Researcher: Which two sequences are we working from?

Modeller: The target is a biotin--[biotin carboxyl-carrier protein] ligase from Alphaproteobacteria, and the chain shown may be only one domain of it.

Target: MRRTERLFQIIQILRSTKAPITGRELADELEISLSTLYRDMAELHAQRIPITGEAGVGYVLDDGYDMPPLMFTPDELEAAALGAAWVASEADPSLSRAARDLVAKLSSAIPKELRPVVLNASSKPIQTRASVKERFDGALLRHAIRERYRLQLIYADHDGQVTDRLVWPLFIAFLDRTRYLVAWCETKQDYRHFKTERVQELKVLAEKYPSRRTALLKGWEEDTARRYSGQ

The binder is a minibinder of 79 residues.

Starting binder: GDEERRKKLLEFYLGLFATLLREKDHKGAIAVAEIMLKNSKDPQEAYSEISKVLAEVKKEDDDPDFFVAMMYLLKKLLN

In silico complex, binder last:
């Protein structure tokens, strides 16, 4: 069992009971030595988890402790920080803002000694081209995807021909700094892919589409394999 | 040697891939890319080179239905 998982389990055990639990009882339940448990309790104390008591008397978690912190390794925090930086440089403005806010919230929710891992990350993305801005609010599109709303798109194809499309949005593909909406198109009765920068207008309709999104995604994978695989 | 022959073969397939893309022979292009990935001793190198050619052709003629499908299929092969 990883140490971080073990620390989380100690907190959960202490939260599940109002009576003090001895160090021996905790060690027995976790199947660890008493010396390992004492090290873990020292670590929890260093993280300012409000545990009171002593090994022979019993440990109690303060009733006012609402939520144990998420226990992250430095590598997990670096991965999160790098991922958020990538989103901040690649995504629509509202998601990019959310990525920066996430980093700020994460840094305040983790132990003080780990904050530099997030705030002064050892890895960062370097972009050579700016992302193209869309003519619609990206949050609207992501909302429609999550809630399975139908969309009306006014779409300019490669030749500049403007078409009106009714679609069931499935996901946004990020491909080589370009964003594509993958959707089932009612107009064409087929899966279609729309370069989001070519969408001139996006209107979220009141009706949800009838199919489950997961079923449509599986259908898209199967259609893609059938259409382009020679096997 | 063997390394020089491998690089020349990669260059040949990349040229064929680019030609097929520009001729809009999408199934042919996918088939060549699959061969390059499956037969490569370094699939990550082959994927990187395929991606460069694709990015160049995409600048000239971006077909969303094809390019999304292509990258999805190639990513599956890389895994």
């Amino acid at each position: 069992m990883r140490r971080t998982e073990r620390l989380f389990q100690i907190i959960q055990i202490l939260r599940s009971t109002k009576a003090p639990i001895t160090g021996r009882e905790l060690a027995d339940e976790l199947e660890i030595s008493l010396s390992t448990l004492y090290r873990d309790m020292a670590e929890l104390h260093a993280q300012r988890i409000p545990i009171t008591g002593e090994a022979g008397v019993g440990y109690v978690l303060d009733d006012g402790y609402d939520m144990p912190p998420l226990m992250f390794t430095p590598d997990e925090l670096e991965a999160a920080a790098l991922g958020a930086a990538w989103v901040a440089s690649e995504a629509d403005p509202s998601l990019s803002r959310a990525a920066r806010d996430l980093v700020a919230k994460l840094s305040s929710a983790i132990p003080k000694e780990l904050r530099p891992v997030v705030l002064n990350a050892s890895s960062k993305p370097i972009q050579t081209r700016a992302s193209v801005k869309e003519r619609f609010d990206g949050a609207l599109l992501r909302h429609a995807i999550r809630e399975r709303y139908r969309l009306q798109l006014i779409y300019a194809d490669h030749d500049g021909q403007v078409t009106d499309r009714l679609v069931w949005p499935l996901f946004i593909a990020f491909l080589d700094r370009t964003r594509y909406l993958v959707a089932w198109c009612e107009t064409k009765q087929d899966y279609r892919h729309f370069k989001t920068e070519r969408v001139q207008e996006l209107k979220v309709l009141a009706e949800k589409y009838p199919s489950r999104r997961t079923a449509l995604l599986k259908g898209w994978e199967e259609d893609t394999a059938r259409r382009y695989s020679g096997q | 040697g063997d390394e020089e022959r491998r690089k020349k073969l990669l260059e040949f397939y990349l040229g064929l891939f680019a030609t097929l893309l520009r001729e809009k022979d999408h199934k042919g292009a996918i088939a060549v890319a699959e061969i390059m990935l499956k037969n490569s001793k370094d699939p990550q190198e082959a994927y990187s080179e395929i991606s460069k050619v694709l990015a160049e052709v995409k600048k000239e003629d971006d077909d969303p239905d094809f390019f999304v499908a292509m990258m999805y299929l190639l990513k599956k092969l890389l895994n």

Researcher: Where on the target does it sit, and how firm is the evidence?

Modeller: It sits on a surface built from strands and helices. The strand residues include the target's Tyr180, Arg192, His193 and Lys195; the helical ones include Trp220, Glu221, Thr224 and Tyr228. Leu175 is on a strand too, with Asp176 in a loop beside it. Most of the binder's contacts come from its helix 4, with others from helices 2 and 3 and the loop before helix 4. The complexes are models, and each effect on binding is a prediction drawn from them, not a measurement. Whether any of these designs really binds is unknown.

Researcher: Take D65I first, near the start of the binder's helix 4. It swaps a negatively charged side chain for a branched, nonpolar one. Is binding to the target worse or better with D65I?

Modeller: Worse, by a large predicted margin, so the starting design remains the parent. In the parent, Asp65 forms a salt bridge with the target's Arg192, and its side chain hydrogen-bonds to both the backbone and the side chain of His193. With Ile65 the model no longer settles on a trustworthy placement. The likely reason is that isoleucine has neither the charge to pair with Arg192 nor a polar group to hydrogen-bond with His193.

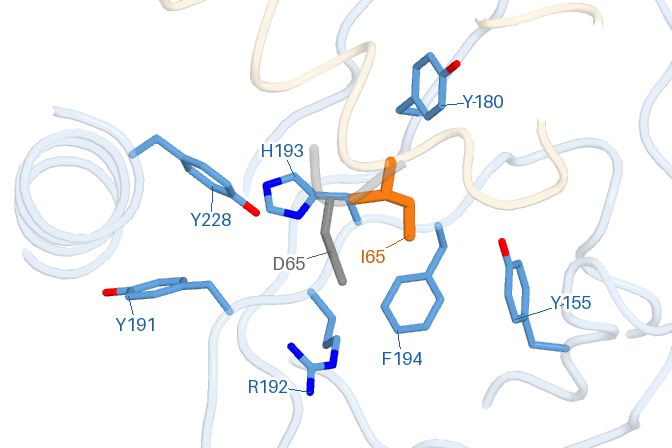
Close-up of D65I, the variant laid onto the earlier design's pose, with the old side chain gray, the new one orange and target residues including Arg192 and His193 blue. Here and below, any dashes link polar atoms that lie close in one sampled model; only those that persist from model to model count as bonds in the text.

Researcher: Next is Y72R, further along helix 4, where an aromatic residue gives way to a long, positively charged one. What's the binding outcome of Y72R?

Modeller: A large predicted reduction; the parent is unchanged. Tyr72 lies against the target's Trp220 and Glu221 and also hydrogen-bonds to Glu221. For Arg72 there is no reliable pose from which to read new contacts. Arginine could in principle pair with a glutamate, but the prediction gives no sign that this compensates. My inference is that the aromatic surface next to Trp220 matters here.

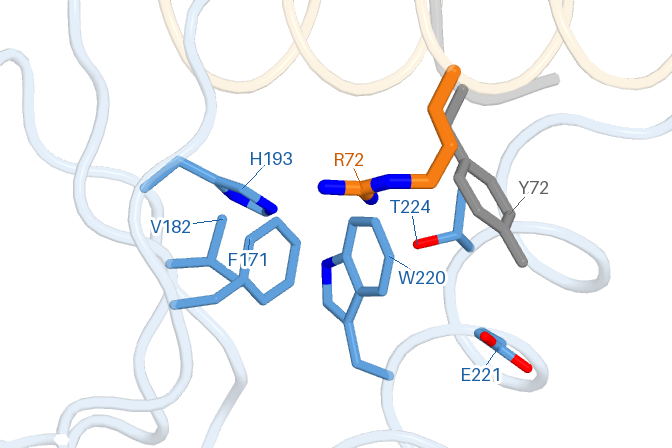
Close-up of Y72R, the variant laid onto the earlier design's pose, with target residues including Trp220, Glu221 and Thr224 drawn.

Researcher: Now helix 3. Imagine a version of this binder that differs from the parent only by E60R, a reversal of charge near the end of that helix. How would its affinity for the target compare?

Modeller: Comparable affinity is predicted, roughly unchanged, so the replacement is not carried forward. Glu60 has no steady contact with the target, and Arg60 only grazes His158. Some neighbours shift: the binder's Lys58 gains a hydrogen bond to Tyr180, while Asp62 gains a salt bridge with Arg198 and loses its hydrogen bond to Tyr180. The flat result probably reflects how little this position touches the target with either side chain.

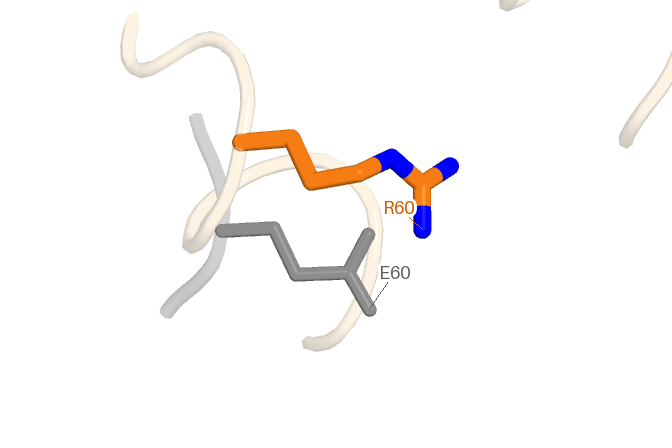
Close-up of E60R, with no target residue close enough to be drawn.

Researcher: Back to helix 4 for V68E, which puts a negative charge where there is a compact nonpolar side chain. Is binding to the target worse or better with V68E?

Modeller: Worse, and the predicted loss is large. The parent keeps Val68, which nestles against the target's Tyr180 and His193. Once glutamate replaces it, the predicted complex is too uncertain to interpret. A plausible reason is that a charged group is poorly suited to a spot the parent fills with nonpolar packing.

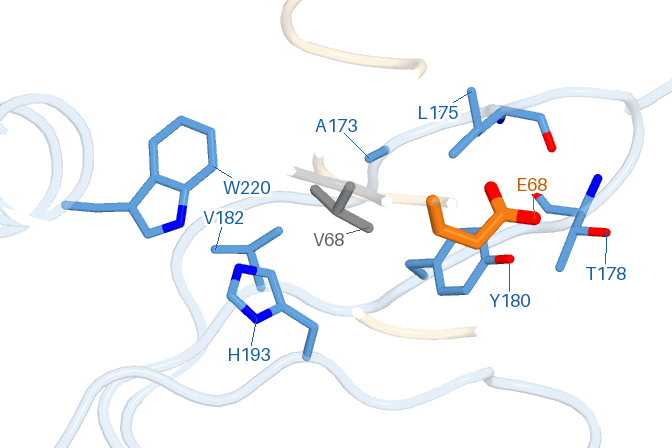
Close-up of V68E, the variant laid onto the earlier design's pose, with target residues including Tyr180 and His193 drawn.

Researcher: The next replacement is K59Y on helix 3, a flexible positive side chain exchanged for an aromatic one. What's the binding outcome of K59Y?

Modeller: A reduction is predicted, and the parent stands. Lys59 makes only slight contact with the target's Arg129, so little is visibly given up. The model is not sure how the Tyr59 version docks, and the contacts don't explain the loss.

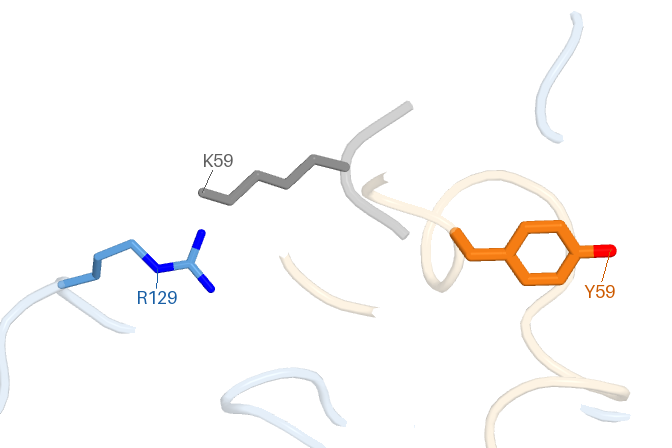
Close-up of K59Y, the variant laid onto the earlier design's pose, with the target's Arg129 drawn.

Researcher: Consider F66L in helix 4, which trades an aromatic ring for a smaller nonpolar side chain. If that is the only difference from the parent, how does affinity for the target compare?

Modeller: About the same, as predicted, so Phe66 stays in the parent. Phe66 rests on the target's Tyr228, and so does Leu66. Elsewhere, the side chain of Lys27 gains a hydrogen bond to the backbone of Arg226. Lys58 loses its salt bridge with Asp176 and its hydrogen bond to Thr178, and Asp62 loses its hydrogen bond to Tyr180. The shared contact suggests that a nonpolar side chain may be enough here, with no strict need for a ring.

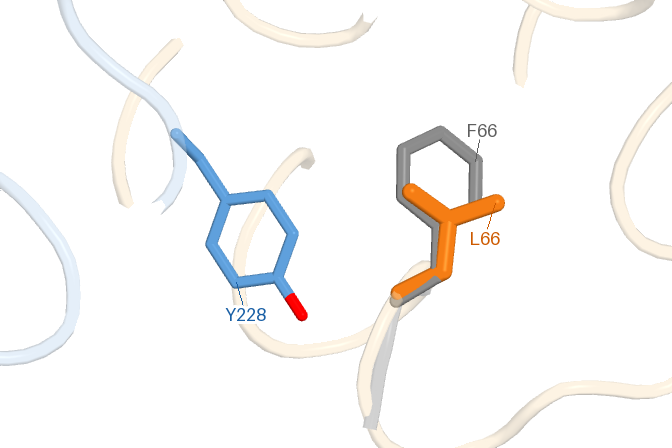
Close-up of F66L, with the target's Tyr228 drawn.

Researcher: At the start of helix 4 there is a proline. Is binding to the target worse or better with P64I, which keeps the position nonpolar but removes proline's ring?

Modeller: Worse, according to the prediction, and the parent retains Pro64. That proline packs against the target's Tyr180 and His193. The isoleucine version has no dependable pose, so its replacement contacts can't be described. Since isoleucine is nonpolar too, nonpolar character alone seems not to be enough; proline's compact, rigid shape may matter.

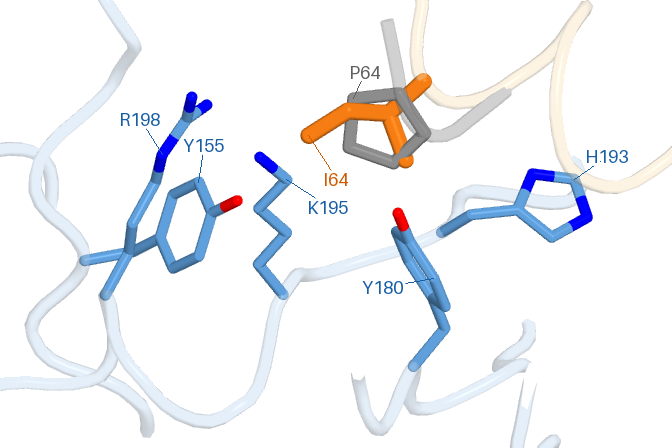
Close-up of P64I, with target residues including Tyr180, His193 and Lys195 drawn.

Researcher: Return to position 65 with D65N. Asparagine is close to aspartate in size and still polar, but it is neutral. What's the binding outcome of D65N?

Modeller: A large reduction, again as a prediction, leaving the parent with Asp65. The aspartate's contacts are the salt bridge with the target's Arg192 and the side-chain hydrogen bonds to His193. Asn65 could still hydrogen-bond in principle, yet the model finds no placement it can support. Together with the isoleucine result, this suggests that the negative charge facing Arg192 is important, not just size or polarity.

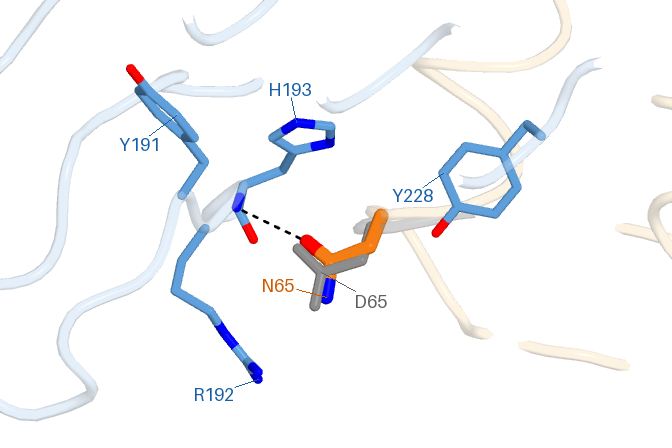
Close-up of D65N, with target residues including Arg192, His193 and Tyr228 drawn.

Researcher: Position 68 can also be given a positive charge. Imagine the parent with V68K and nothing else. How would its affinity for the target compare?

Modeller: Much lower affinity than the parent is expected, so Val68 remains. The contact at stake is the valine's packing on the target's Tyr180 and His193. Lys68 leaves the modelled complex without a clear arrangement. Glutamate and lysine carry opposite charges and both do badly, so the problem is probably charge in a nonpolar contact, whatever its sign.

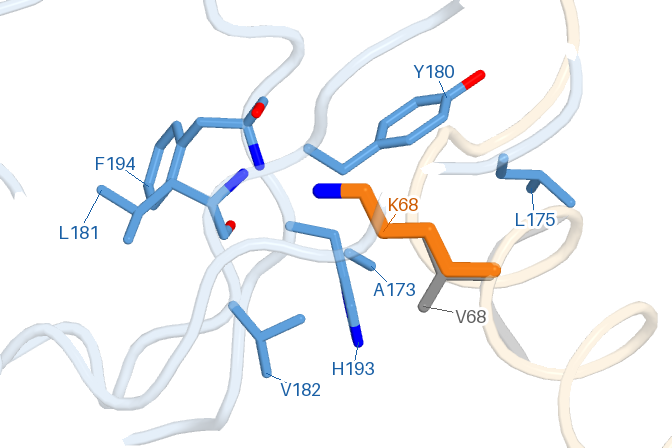
Close-up of V68K, the variant laid onto the earlier design's pose, with target residues including Tyr180 and His193 drawn.

Researcher: Turn to helix 2 and H26S, where a large ring-bearing side chain becomes a small hydroxyl-bearing one. Is binding to the target worse or better with H26S?

Modeller: Better, by prediction, and this version becomes the new parent. His26 packs on the target's Tyr228. Ser26 keeps contact with that residue and adds a side-chain hydrogen bond to its backbone. Nearby, Lys27 now packs on Ser229 and Gly230, and Lys58 packs on Leu175. In exchange, Ile30 loses its packing on Tyr228 and Lys58 loses its salt bridge with Asp176. The gain may come from a small polar side chain that can hydrogen-bond while staying close to Tyr228.

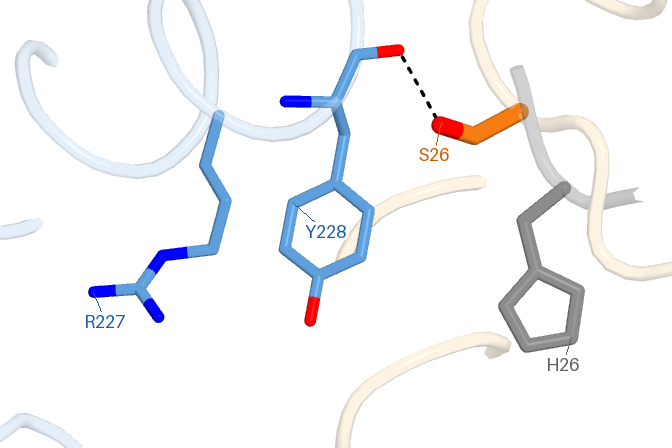
Close-up of H26S, with the target's Arg227 and Tyr228 drawn.

Researcher: With Ser26 now in the parent, what's the binding outcome of V68R, which places a bulkier positive side chain at position 68?

Modeller: A large predicted reduction, so V68R is not kept. Val68 still sits against the target's Tyr180 and His193 in this parent. With Arg68, the model can't commit to a binding arrangement. This fits the inference from glutamate and lysine: a charged side chain does not suit this nonpolar contact.

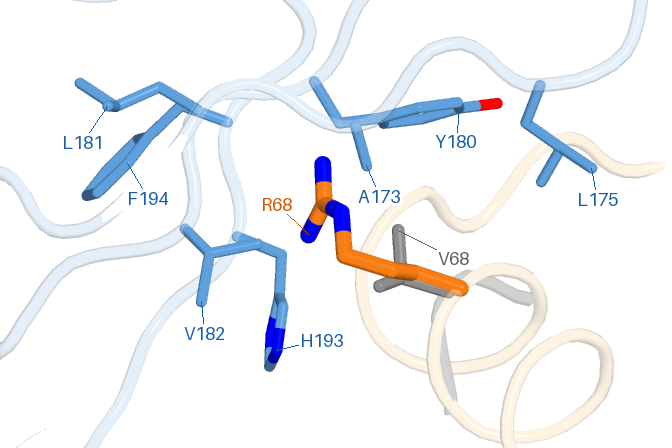
Close-up of V68R, the variant laid onto the earlier design's pose, with target residues including Tyr180 and His193 drawn.

Researcher: Beside Ser26 on helix 2 is Lys27. Suppose K27N, a shorter and neutral side chain, is the only change to the parent. How does affinity for the target compare?

Modeller: Lower affinity is predicted, and Lys27 stays. Lys27 shares a backbone-to-backbone hydrogen bond with the target's Tyr228 and packs on Ser229 and Gly230. Asn27 has only faint contact with those three residues. Its shorter side chain probably covers less of this edge of the target.

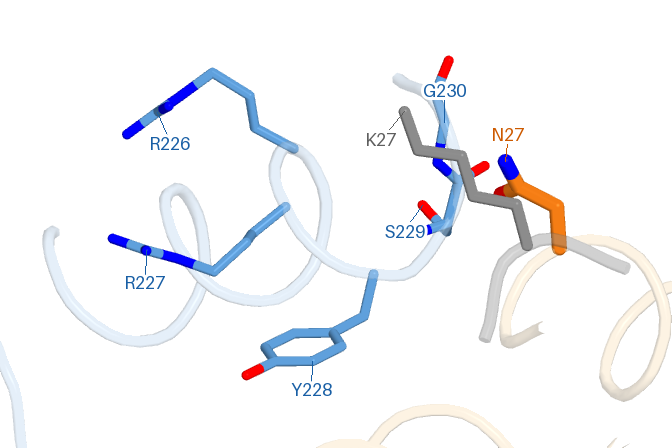
Close-up of K27N, with target residues including Tyr228, Ser229 and Gly230 drawn.

Researcher: On helix 3, A55N exchanges a tiny nonpolar side chain for a somewhat larger polar one. Is binding to the target worse or better with A55N?

Modeller: Better, the prediction says, so the parent now carries both Ser26 and Asn55. Ala55 and Asn55 both pack on the target's Asp176. Asp65 also gains packing on Arg192, while Lys58 loses a hydrogen bond to Thr178. The contacts only partly account for the improvement. A polar amide may suit the neighbourhood of a charged aspartate better than a methyl group does, but no new hydrogen bond from Asn55 is seen.

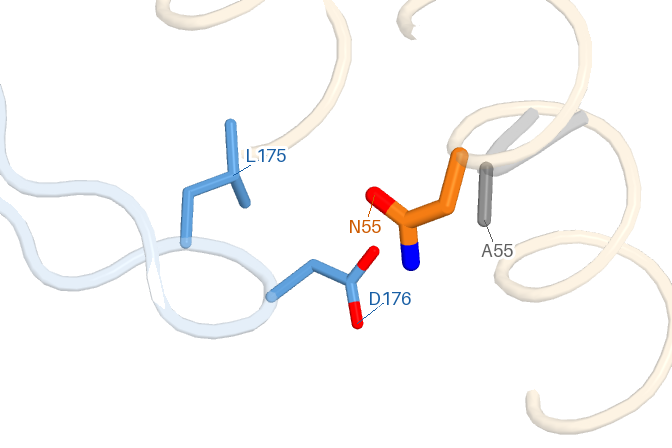
Close-up of A55N, with the target's Leu175 and Asp176 drawn.

Researcher: Near the end of the helix 4 contact surface is Leu73. L73I keeps the same atoms but moves the branch closer to the backbone. What's the binding outcome of L73I?

Modeller: A reduction, in the model's estimate, and the parent keeps Leu73. Both leucine and isoleucine pack on the target's Thr224 and Tyr228. Around them, Ile30 gains packing on Ser229, the Asp65 side chain a hydrogen bond to His193, and Tyr72 one to Glu221. Lost are the backbone hydrogen bonds from Lys27 to Tyr228 and from Pro64 and Asp65 to His193. With gains and losses mixed, the cause is unclear, though the change in side-chain shape may play a part.

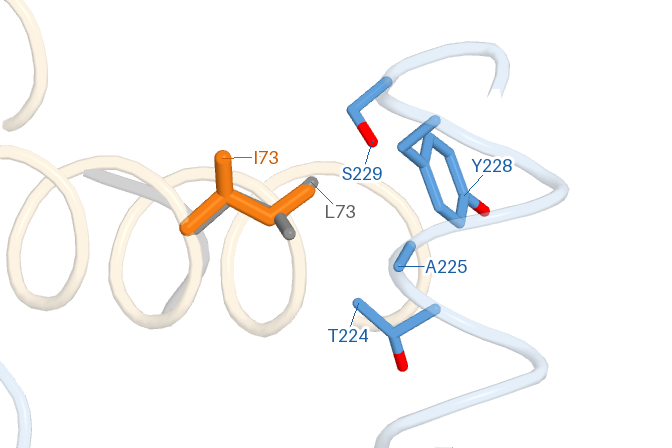
Close-up of L73I, with target residues including Thr224, Tyr228 and Ser229 drawn.

Researcher: Now A69E, also in helix 4, replaces a very small side chain with a longer, negatively charged one. With that single difference from the parent, how would affinity for the target compare?

Modeller: Much lower affinity is predicted, so Ala69 is retained. Ala69 packs on the target's Tyr228. Glu69 instead packs on His193 and Thr224 and forms a salt bridge with Arg227. Ile30 gains packing on Tyr228, and Asp65 a hydrogen bond to His193. However, Ser26 loses its hydrogen bond to the backbone of Tyr228, and Lys27 loses both its backbone bond there and its packing on Ser229. The new salt bridge evidently doesn't pay for the change; a larger, charged side chain probably disturbs the close contact around Tyr228.

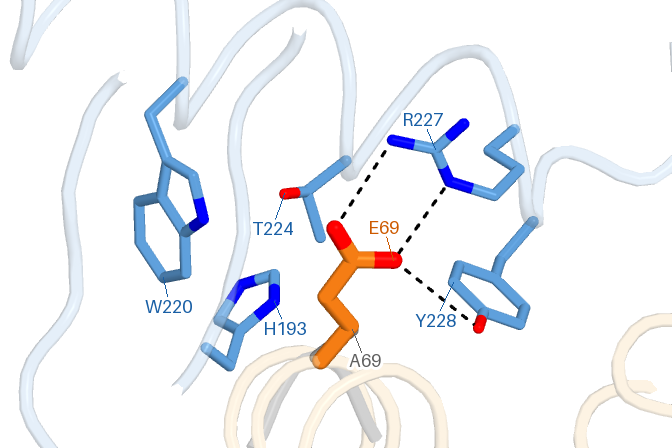
Close-up of A69E, with target residues including His193, Arg227 and Tyr228 drawn.

Researcher: Position 73 has another nonpolar option, the longer and unbranched methionine. Is binding to the target worse or better with L73M?

Modeller: Worse, as predicted, and Leu73 remains in the parent. Leucine's packing on the target's Thr224 and Tyr228 becomes packing on Thr224 and Ala225 with Met73. The hydrogen bonds from Ser26 and Lys27 to the backbone of Tyr228 also disappear. Isoleucine and methionine are both nonpolar and both fall short, so leucine's particular shape probably suits this spot.

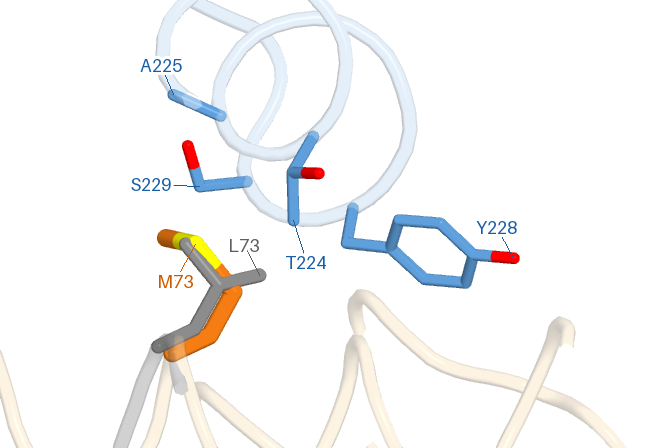
Close-up of L73M, with target residues including Thr224, Ala225 and Tyr228 drawn.

Researcher: What's the binding outcome of P64M, which puts a long, flexible nonpolar side chain at the start of helix 4?

Modeller: A large reduction is predicted, so the parent still has Pro64. In this parent the proline packs on the target's Tyr180 and His193, and its backbone hydrogen-bonds to His193. The model has little confidence in any pose with Met64. As with isoleucine, keeping the position nonpolar is not enough, which again hints that proline's compact, rigid form is useful.

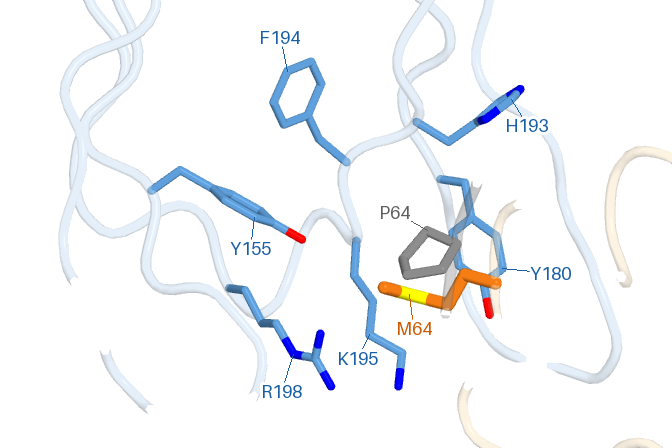
Close-up of P64M, with target residues including Tyr180, His193 and Phe194 drawn.

Researcher: Consider K58R on helix 3. The positive charge stays, but the end group becomes larger, with more nitrogens able to hydrogen-bond. Against the parent, how does affinity for the target compare?

Modeller: Higher affinity is predicted, and K58R joins Ser26 and Asn55 in the parent. Lys58 packs on the target's Leu175 and hydrogen-bonds to Tyr180. The Arg58 side chain keeps the Tyr180 bond and adds hydrogen bonds to Thr178 and the backbone of Leu175, plus a salt bridge with Asp176. Lys27 loses its backbone bond to Tyr228, so that loss does not prevent a better prediction. Arginine's broader charged group probably lets it engage several polar partners at once.

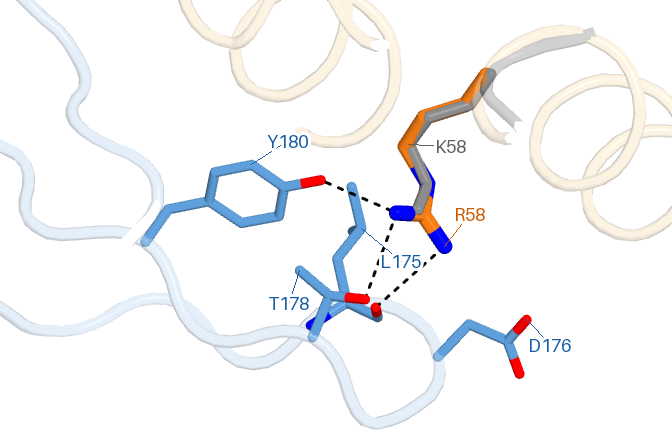
Close-up of K58R, with the target's Leu175, Asp176, Thr178 and Tyr180 drawn.

Researcher: Which design stands as the best overall, and how does it compare with the start?

Modeller: It is the parent that now combines H26S, A55N and K58R. Its predicted binding is far better than the starting design's, and the model is confident in its interface.

Best design: GDEERRKKLLEFYLGLFATLLREKDSKGAIAVAEIMLKNSKDPQEAYSEISKVLNEVRKEDDDPDFFVAMMYLLKKLLN

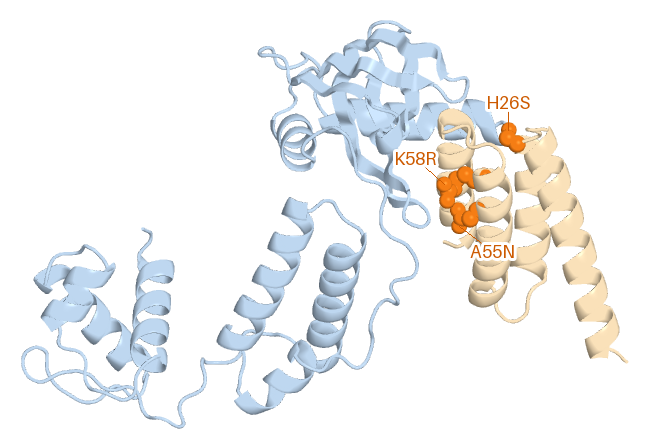
The whole final complex, with the target pale blue, the binder pale orange and the side chains that differ from the start shown as orange spheres.

Researcher: What does this target want from a binder?

Modeller: The predictions favor a helix 4 that keeps its nonpolar and charged positions distinct. Asp65 should stay negative opposite the target's Arg192 and His193, since neither a neutral look-alike nor a nonpolar residue replaces it. Val68 should stay nonpolar against Tyr180 and His193; charge of either sign is strongly disfavored. Pro64 is preferred over the two other nonpolar residues tried, and Leu73 likewise. Tyr72 belongs beside Trp220, at least in preference to arginine. Around Tyr228, small Ala69 is favored over glutamate, while position 66 accepts either phenylalanine or leucine.

On helix 2, the predictions favor a small hydroxyl side chain at position 26, near the backbone of Tyr228, and lysine over asparagine at position 27. On helix 3, arginine at position 58 suits the polar group formed by Asp176, Thr178, Tyr180 and the backbone of Leu175. Asparagine at position 55 is favored over alanine, though the reason is less certain. Lysine is preferred to tyrosine at position 59, also without a clear explanation, and position 60 appears to matter little, at least for the charge reversal tried.

The main things to avoid are charge in the nonpolar contacts, loss of the negative charge facing Arg192, and the assumption that one nonpolar side chain can stand in for another. A new salt bridge is no guarantee either: the one Glu69 makes with Arg227 comes with a much poorer prediction.